# Mutations in a minibinder against a DUF669 protein

A tryptophan on a helix is the most distinctive residue of this site on a DUF669 domain-containing protein from Bacillales. Beside it lie strands bearing aromatic and charged side chains, and a loop with adjacent asparagines.

Target sequence: MAIKLNLNQEVKEAPQQIKAGEYEVTATNFDTKVVGDKNVISFEYEIRDDVEQEFQGRKIFQDDFFCTEKALWKIENASIAAGFTEEESEFEKYTEWAKAFLNKKLRLVVKYEEANNGKEYLRVKYYNKSRVAPPAPVDIDESELPF

The starting binder has 79 residues and three helices: GNYYDDYYNFLGILPSAVSEVLLDYLEEKGLDPKDVEFSEELADEVVKRVVKKFGYKGSIELLRKHVEEDLRAVIKHYQ

This is the structural model for those sequences.
């Protein structure tokens, strides 16, 4: 039995760690899980590649939201930052909120937080409105504007 | 261990946990969240309740640091 190695390729280096800071992101995916007796929605974000910033295309994982009334403050902050409207203010289920949050654009503050094992982990800490103007609506032309 | 012994997972849920513990405590005391201000005594109480409710077994000093940040954020939200 012969084994042929392909040695004409570059050794891939480990990606540089995402630095703490602020990033324009899209909320790209979520999962549901149970933690103790709590239902949890866990979001993943992608650092936008259409905004000039470091680490375009990289993912930020595991932003966890308890699905309980007494933890709504975090959902509310994320939703306000994502530009939810009054028409997006009531949901029958938390997963319906999560579906509405999918593909929203916002600005995250991420920080490294030390854990008991001495390691630091990148965590989402704050939600801000995107500083990048949304595209103009397709249905509005300039002749309809009041000025 | 359990899920709360996984430091990565615990840090992820801590902001939500702080909010639940705070609001449970305030309800127990008959206090309106919008009238609450941060204090060291409040942070002490929230840390104790987080430890008990979630079975936290790590450094209390480290937990306190994270709880204070999250507690200030929750309080600000309700003001």
């Amino acid at each position: 039995m012969a084994i042929k190695l392909n040695l004409n390729q570059e050794v891939k280096e480990a990606p540089q760690q995402i630095k703490a800071g602020e990033y324009e992101v899209t909320a790209t995916n979520f999962d549901t899980k149970v933690v103790g007796d709590k239902n949890v929605i866990s979001f993943e974000y992608e650092i936008r590649d259409d905004v000039e910033q470091e680490f375009q295309g990289r993912k930020i994982f595991q932003d966890d939201f308890f699905c309980t009334e007494k933890a709504l403050w975090k959902i509310e902050n994320a939703s306000i930052a994502a530009g939810f409207t009054e028409e997006e203010s009531e949901f029958e289920k938390y997963t319906e909120w999560a579906k509405a949050f999918l593909n929203k654009k916002l600005r995250l503050v991420v920080k490294y937080e030390e854990a008991n094992n001495g390691k630091e982990y990148l965590r989402v800490k704050y939600y801000n409105k995107s500083r990048v103007a949304p595209p103009a609506p397709v249905d509005i032309d300039e002749s309809e504007l009041p000025f | 261990g359990n899920y709360y012994d996984d430091y990565y997972n615990f840090l992820g849920i801590l902001p939500s946990a702080v909010s639940e513990v705070l609001l449970d405590y305030l309800e127990e005391k008959g206090l309106d969240p919008k009238d609450v201000e941060f204090s060291e005594e409040l942070a002490d109480e929230v840390v104790k309740r987080v430890v008990k409710k979630f079975g936290y077994k790590g450094s209390i000093e480290l937990l306190r640091k994270h709880v204070e940040e999250d507690l200030r954020a929750v309080i600000k939200h309700y003001q």

All structures and changes in binding are computed predictions, and none is confirmed by measurement. Each candidate mutates the binder and is compared with the current lead, initially the starting design.

## Ala17 to Gly, Glu20 to Lys, His77 to Asn

Glycine in place of Ala17, lysine in place of Glu20 and asparagine in place of His77 are predicted to be very harmful to binding. No reliable pose emerges. Glu20, on helix 1, normally pairs with target Lys38 and rests against Lys70, so charge reversal plausibly causes repulsion, although the other mutations may contribute.

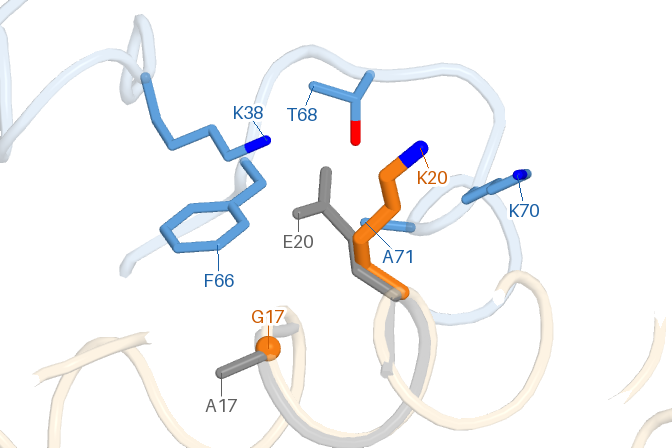
Lysine 20 and glycine 17, overlaid on the earlier pose near target Lys38, Phe66 and Lys70, with old side chains gray, new ones orange and target residues blue. Only one of the repeated predictions is pictured each time, with dashes for its possible hydrogen bonds; the description keeps to bonds found in a majority of the models.

## Gly12 to Leu, Leu62 to Val

The variant with leucine in place of Gly12 and valine in place of Leu62 is seemingly a weaker binder in the model. Leucine 12 reaches target Gln62, Asp64 and Arg123 but cannot hydrogen-bond with their polar groups. On helix 3, the shorter valine largely gives up packing against target residues 114 to 116.

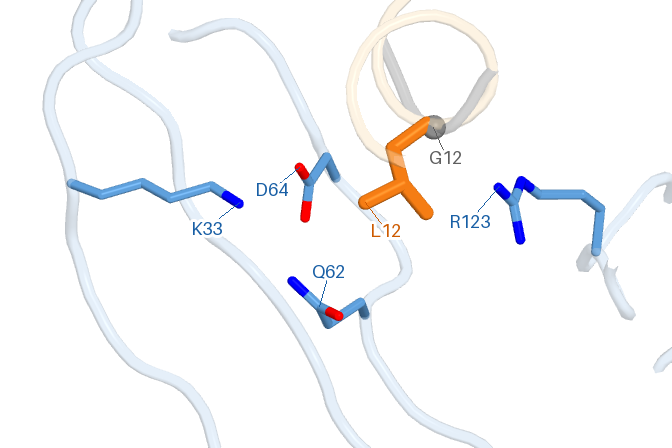
Leucine 12 beside target Gln62, Asp64 and Arg123.

## His77 to Phe

What phenylalanine in place of His77 produces is weaker predicted binding. The new ring still lies against target Trp73 and Glu76, but histidine's hydrogen bonds to target Glu76 and Asn77 disappear. In this background, packing apparently does not repay their loss.

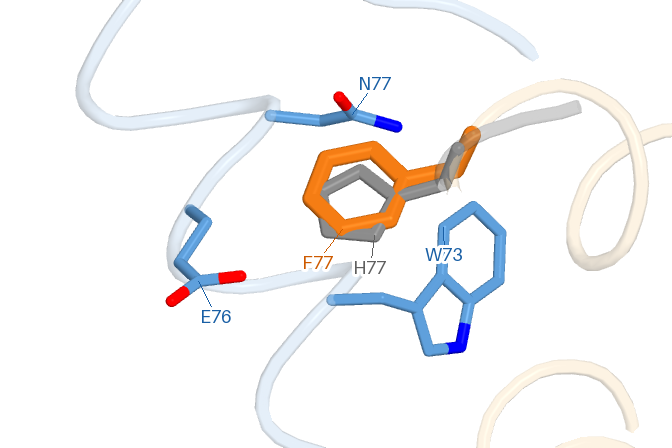
Phenylalanine 77 beside target Trp73, Glu76 and Asn77.

## Ser16 to Asp, Ala17 to Asp, Phe54 to Leu

Aspartate in place of both Ser16 and Ala17, with leucine in place of Phe54, counts as a loss for predicted binding. Aspartate 16 trades a hydrogen bond to the backbone of target Phe66 for a salt bridge with Lys38. Leucine 54, on helix 2, loses touch with that same phenylalanine. The pose shifts, and binder Tyr3 and Tyr4 lose contacts with target Val35.

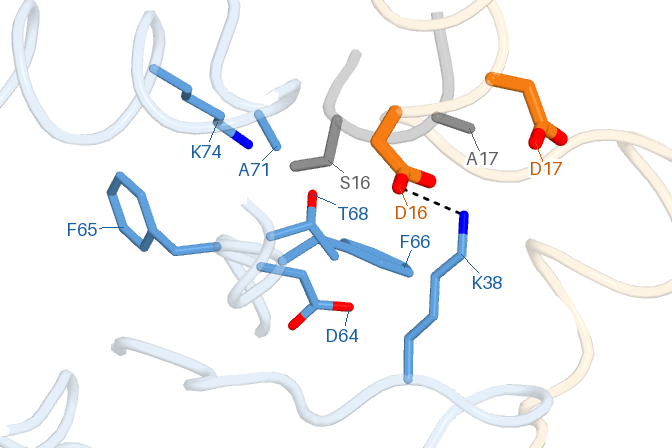
Aspartates 16 and 17 near target Lys38 and Phe66.

## Leu11 to Gly, Glu20 to Asp, Glu27 to Arg

Glycine in place of Leu11, aspartate in place of Glu20 and arginine in place of Glu27 are computed to harm binding greatly. Glycine abandons packing on target Glu113 and Ala115. Aspartate keeps the salt bridge to target Lys38 but no longer reaches Thr68 or Phe66, while arginine puts a positive charge beside target Lys70, replacing a salt bridge. Any of these could contribute.

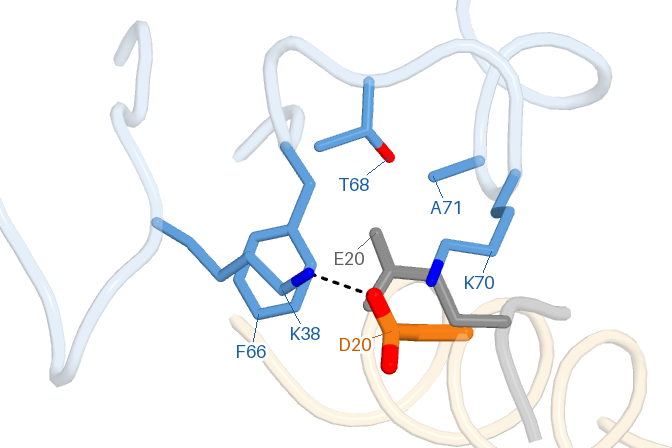
Aspartate 20 near target Lys38, Thr68 and Lys70.

## Gly12 to Asp, Val74 to Gly, His77 to Glu

With aspartate in place of Gly12, glycine in place of Val74 and glutamate in place of His77, the variant appears a far weaker binder in the model. Its placement is uncertain, so explanations are tentative. Val74 and His77 both cover target Trp73 in the current lead, and the new acids could fall near target Asp64 and Glu76.

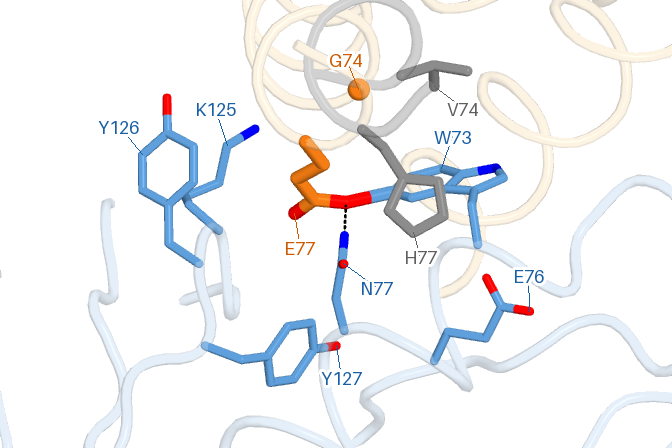
Glutamate 77 and glycine 74 with target Trp73, Glu76 and Asn77.

## Gly12 to Asn, Ser16 to Asn

Asparagine in place of both Gly12 and Ser16 produces tighter predicted binding, and this candidate becomes the current lead. Where glycine offered almost nothing, Asn12 hydrogen-bonds to target Gln62 and Arg123. Asn16 keeps serine's bond to the backbone of target Phe66 and adds another at Asp64. Amides can both donate and accept hydrogen bonds, which probably suits this polar strand surface, though their individual contributions are unresolved.

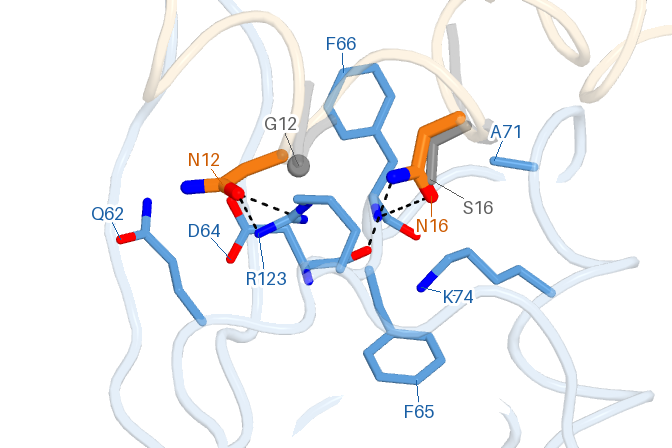
Asparagines 12 and 16 with target Gln62, Asp64, Phe66 and Arg123.

## Asn16 to Ser, His77 to Phe

Serine in place of Asn16, together with phenylalanine in place of His77, is a setback for predicted binding. Serine gives up the backbone bond at target Asp64 and the packing on Phe65. Phenylalanine again forfeits hydrogen bonds to target Glu76 and Asn77, so the reversion cannot be blamed alone.

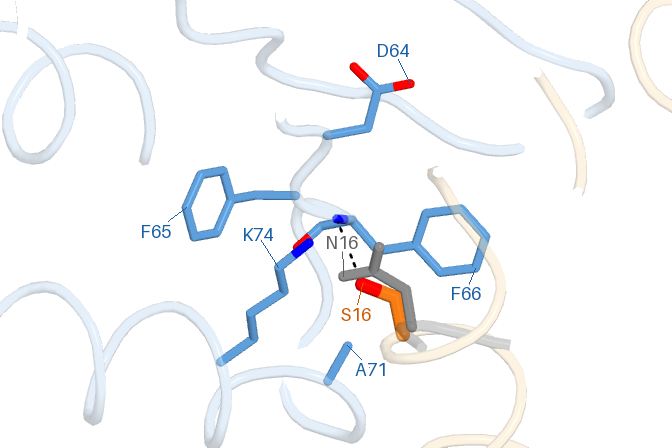
Serine 16 beside target Asp64, Phe65 and Phe66.

## Leu23 to Phe, His66 to Gln, His77 to Phe

Phenylalanine in place of Leu23, glutamine in place of His66 and phenylalanine in place of His77 are predicted to benefit binding, and all pass into the current lead. Phe23 rests on target Lys70, as leucine did. Gln66 preserves the bond to the backbone of target Glu114 but leaves Glu113. Phe77 now reaches target Ile80, and binder Leu11 gains packing on target Tyr121 and Arg123. Since Phe77 alone was unfavorable, the gain seems to depend on its companions.

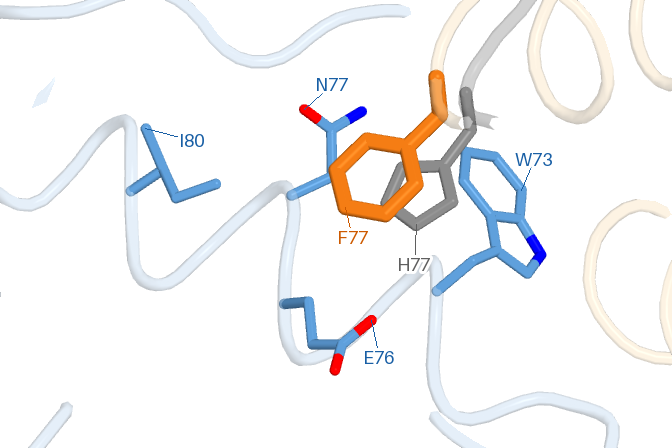
Phenylalanine 77 with target Trp73, Glu76, Asn77 and Ile80.

## Leu11 to Tyr, Ala43 to Val

The variant with tyrosine in place of Leu11 and valine in place of Ala43 seems no different as a binder in the model, and is not retained. Tyrosine loses leucine's packing on target Glu113, Tyr121 and Arg123, while position 43 stays off the interface. New contacts from binder Tyr4 and Tyr8 may compensate.

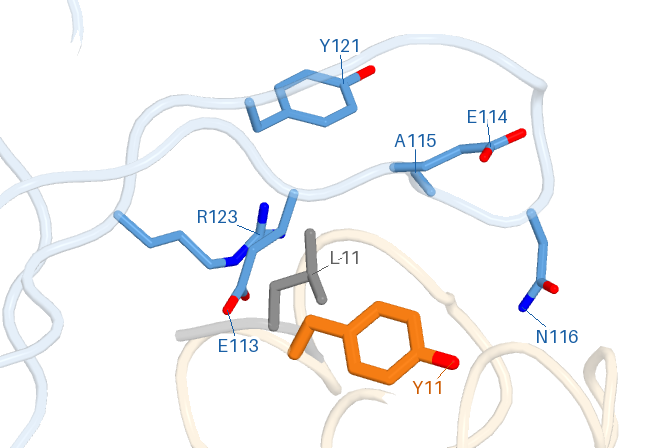
Tyrosine 11 near target Glu114, Asn116 and Arg123.

## Phe23 to Trp, Ala73 to Phe, Phe77 to Thr

Tryptophan in place of Phe23, phenylalanine in place of Ala73 and threonine in place of Phe77 produce weaker predicted binding. Tryptophan finds no partner beyond target Lys70, and phenylalanine 73 adds contact with target Tyr126. The small threonine keeps target Trp73 but releases Glu76, Asn77 and Ile80, a plausible source of the decline.

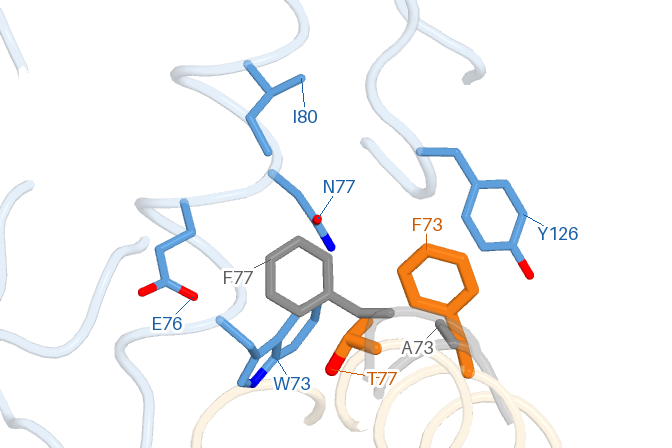
Threonine 77 and phenylalanine 73 near target Trp73, Ile80 and Tyr126.

## Ile13 to Leu, Phe77 to Ile

Leucine in place of Ile13, with isoleucine in place of Phe77, amounts to a large loss in predicted binding. Leucine extends its packing to target Val35 and Val40, but isoleucine falls short of target Glu76 and Ile80. Binder Ser19 also loses its hydrogen bond to target Trp73. Even conservative hydrophobic exchanges may therefore disturb the fit.

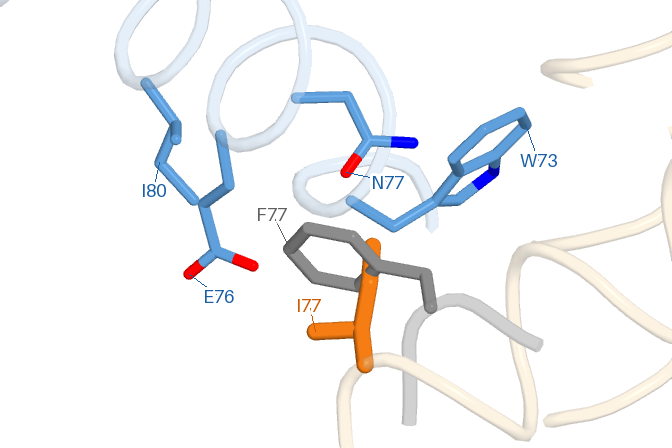
Isoleucine 77 with target Trp73, Glu76, Asn77 and Ile80.

## Tyr3 to Asn, Val74 to Leu

Asparagine in place of Tyr3 and leucine in place of Val74 are expected to harm binding. In the amino-terminal loop, Tyr3 hydrogen-bonds to target Lys33 and covers Val35, whereas asparagine makes no lasting contact. Leucine still meets target Trp73, making the lost tyrosine the more visible, though unproven, cause.

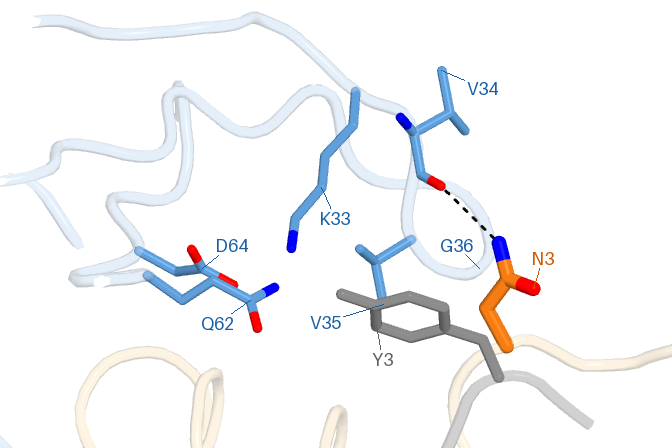
Asparagine 3 near target Lys33 and Val35.

## Asp5 to Tyr

The variant with tyrosine in place of Asp5 is modelled as much the same binder, and the current lead stands. Unlike aspartate, tyrosine packs against and hydrogen-bonds to target Asn116. However, binder Tyr3 and Asn9 lose their bonds to target Lys33 and Gln62, respectively, perhaps cancelling the gain.

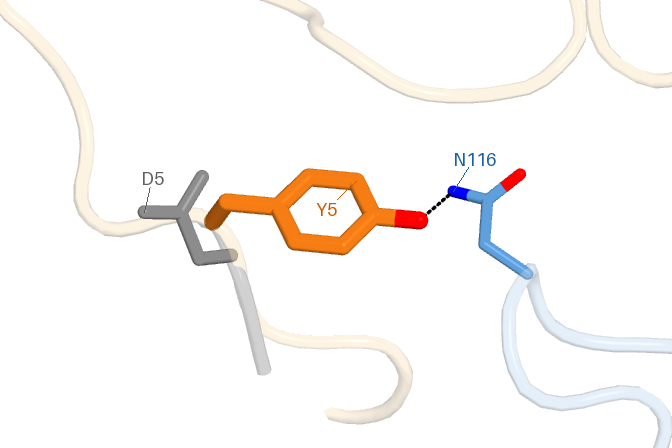
Tyrosine 5 beside target Asn116.

## Ala73 to Ile

Isoleucine in place of Ala73 produces essentially unaltered predicted binding and is not carried forward. It retains target Trp73 and reaches Tyr126, but binder Glu69 loses its hydrogen bond and packing with that tyrosine. The added bulk apparently exchanges one interaction for another.

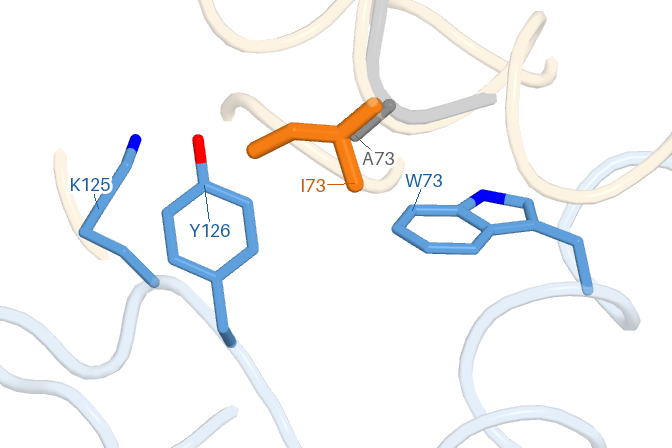
Isoleucine 73 with target Trp73 and Tyr126.

## Leu11 to Gln, Pro15 to Ala, Phe54 to Leu

Glutamine in place of Leu11, alanine in place of Pro15 and leucine in place of Phe54 make for a severe loss in predicted binding. Glutamine retains only target Arg123, alanine leaves target Lys74, and leucine leaves target Lys38 and Phe66. Binder Tyr3 and Tyr4 also release target Val35. New hydrogen bonds elsewhere seem unable to replace so much packing.

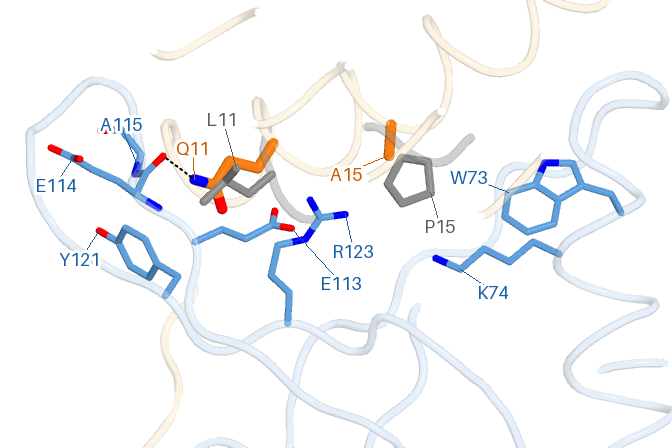
Glutamine 11 and alanine 15 near target Lys74, Tyr121 and Arg123.

## Tyr7 to Glu

Glutamate in place of Tyr7 is predicted to benefit binding and joins the current lead. At the start of helix 1, it keeps tyrosine's packing on target Ala115, Asn116 and Asn117, and adds hydrogen bonds to the backbone and side chain of Asn116. A carboxylate is a good acceptor for such amide groups, which probably explains the improvement.

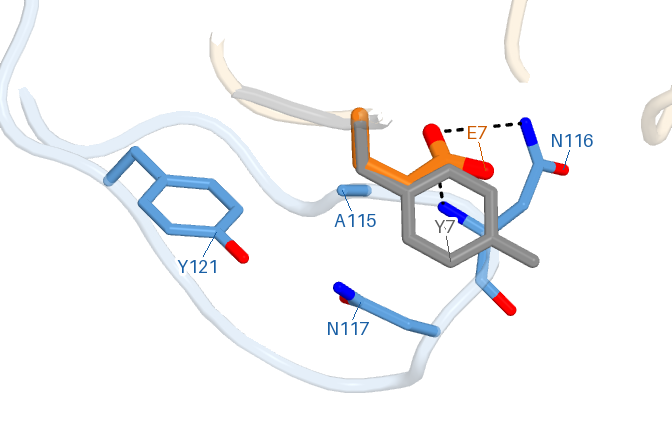
Glutamate 7 with target Ala115, Asn116 and Asn117.

## Asn16 to Leu, Phe54 to Lys

The variant with leucine in place of Asn16 and lysine in place of Phe54 is seemingly a much weaker binder in the model. Leucine's side chain cannot hydrogen-bond to the backbone of target Asp64 or Phe66. Lysine loses the packing on target Phe66 and Lys38, and may be repelled by the latter. Binder Tyr3 and Tyr4 again leave target Val35.

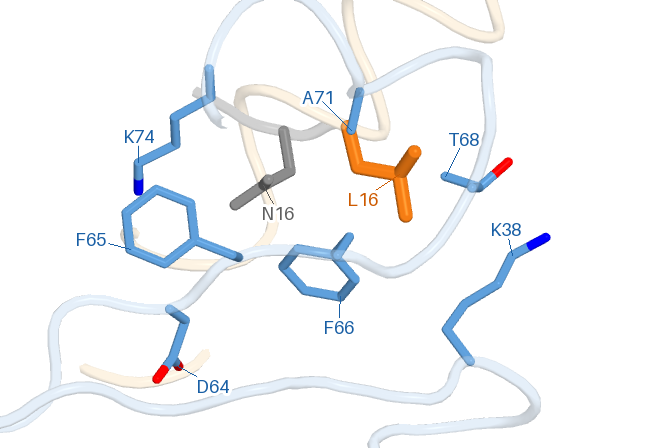
Leucine 16 near target Lys38, Asp64 and Phe66.

## The resulting design and the target's preferences

The best design carries Glu7, Asn12, Asn16, Phe23, Gln66 and Phe77. It has a confidently modelled interface and is predicted to bind far better than the starting design.

Its sequence: GNYYDDEYNFLNILPNAVSEVLFDYLEEKGLDPKDVEFSEELADEVVKRVVKKFGYKGSIELLRKQVEEDLRAVIKFYQ

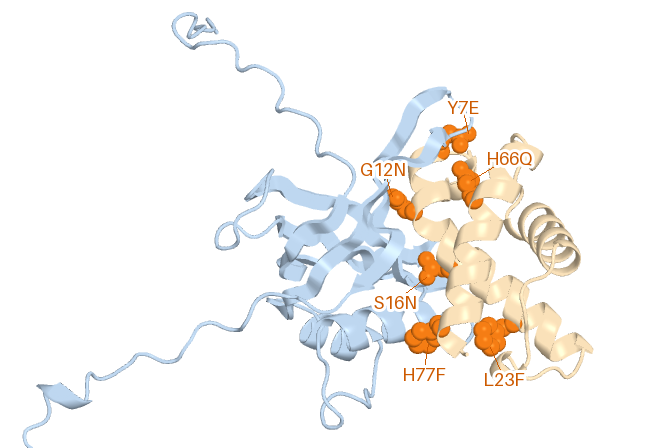
The final complex, with the target pale blue, the binder pale orange and the mutated side chains as orange spheres.

The predictions favor precisely placed polar groups along binder helix 1: glutamate at 7 for target Asn116, and asparagines at 12 and 16 for the surface formed by target Gln62, Asp64, Phe66 and Arg123. Acids at binder positions 20, 24 and 27 complement target Lys38 and Lys70, as those at 69 and 70 complement target Lys125.

Around these, the models favor hydrophobic cover: binder Tyr3 on target Val35, Ile13 and Phe54 on target Phe66, Leu62 on the target's 114 to 116 segment, and Val74 with a ring at 77 on target Trp73. Phenylalanine at 77 is favored only in combination, and extra bulk at binder position 5 or 73 brings no predicted gain.

The predictions argue against positive charge facing the target's lysines, leucine at binder position 12 or 16, nonaromatic residues at 54 or 77, and glycine or glutamine at 11. These warnings come from combined mutations, so each remains an inference.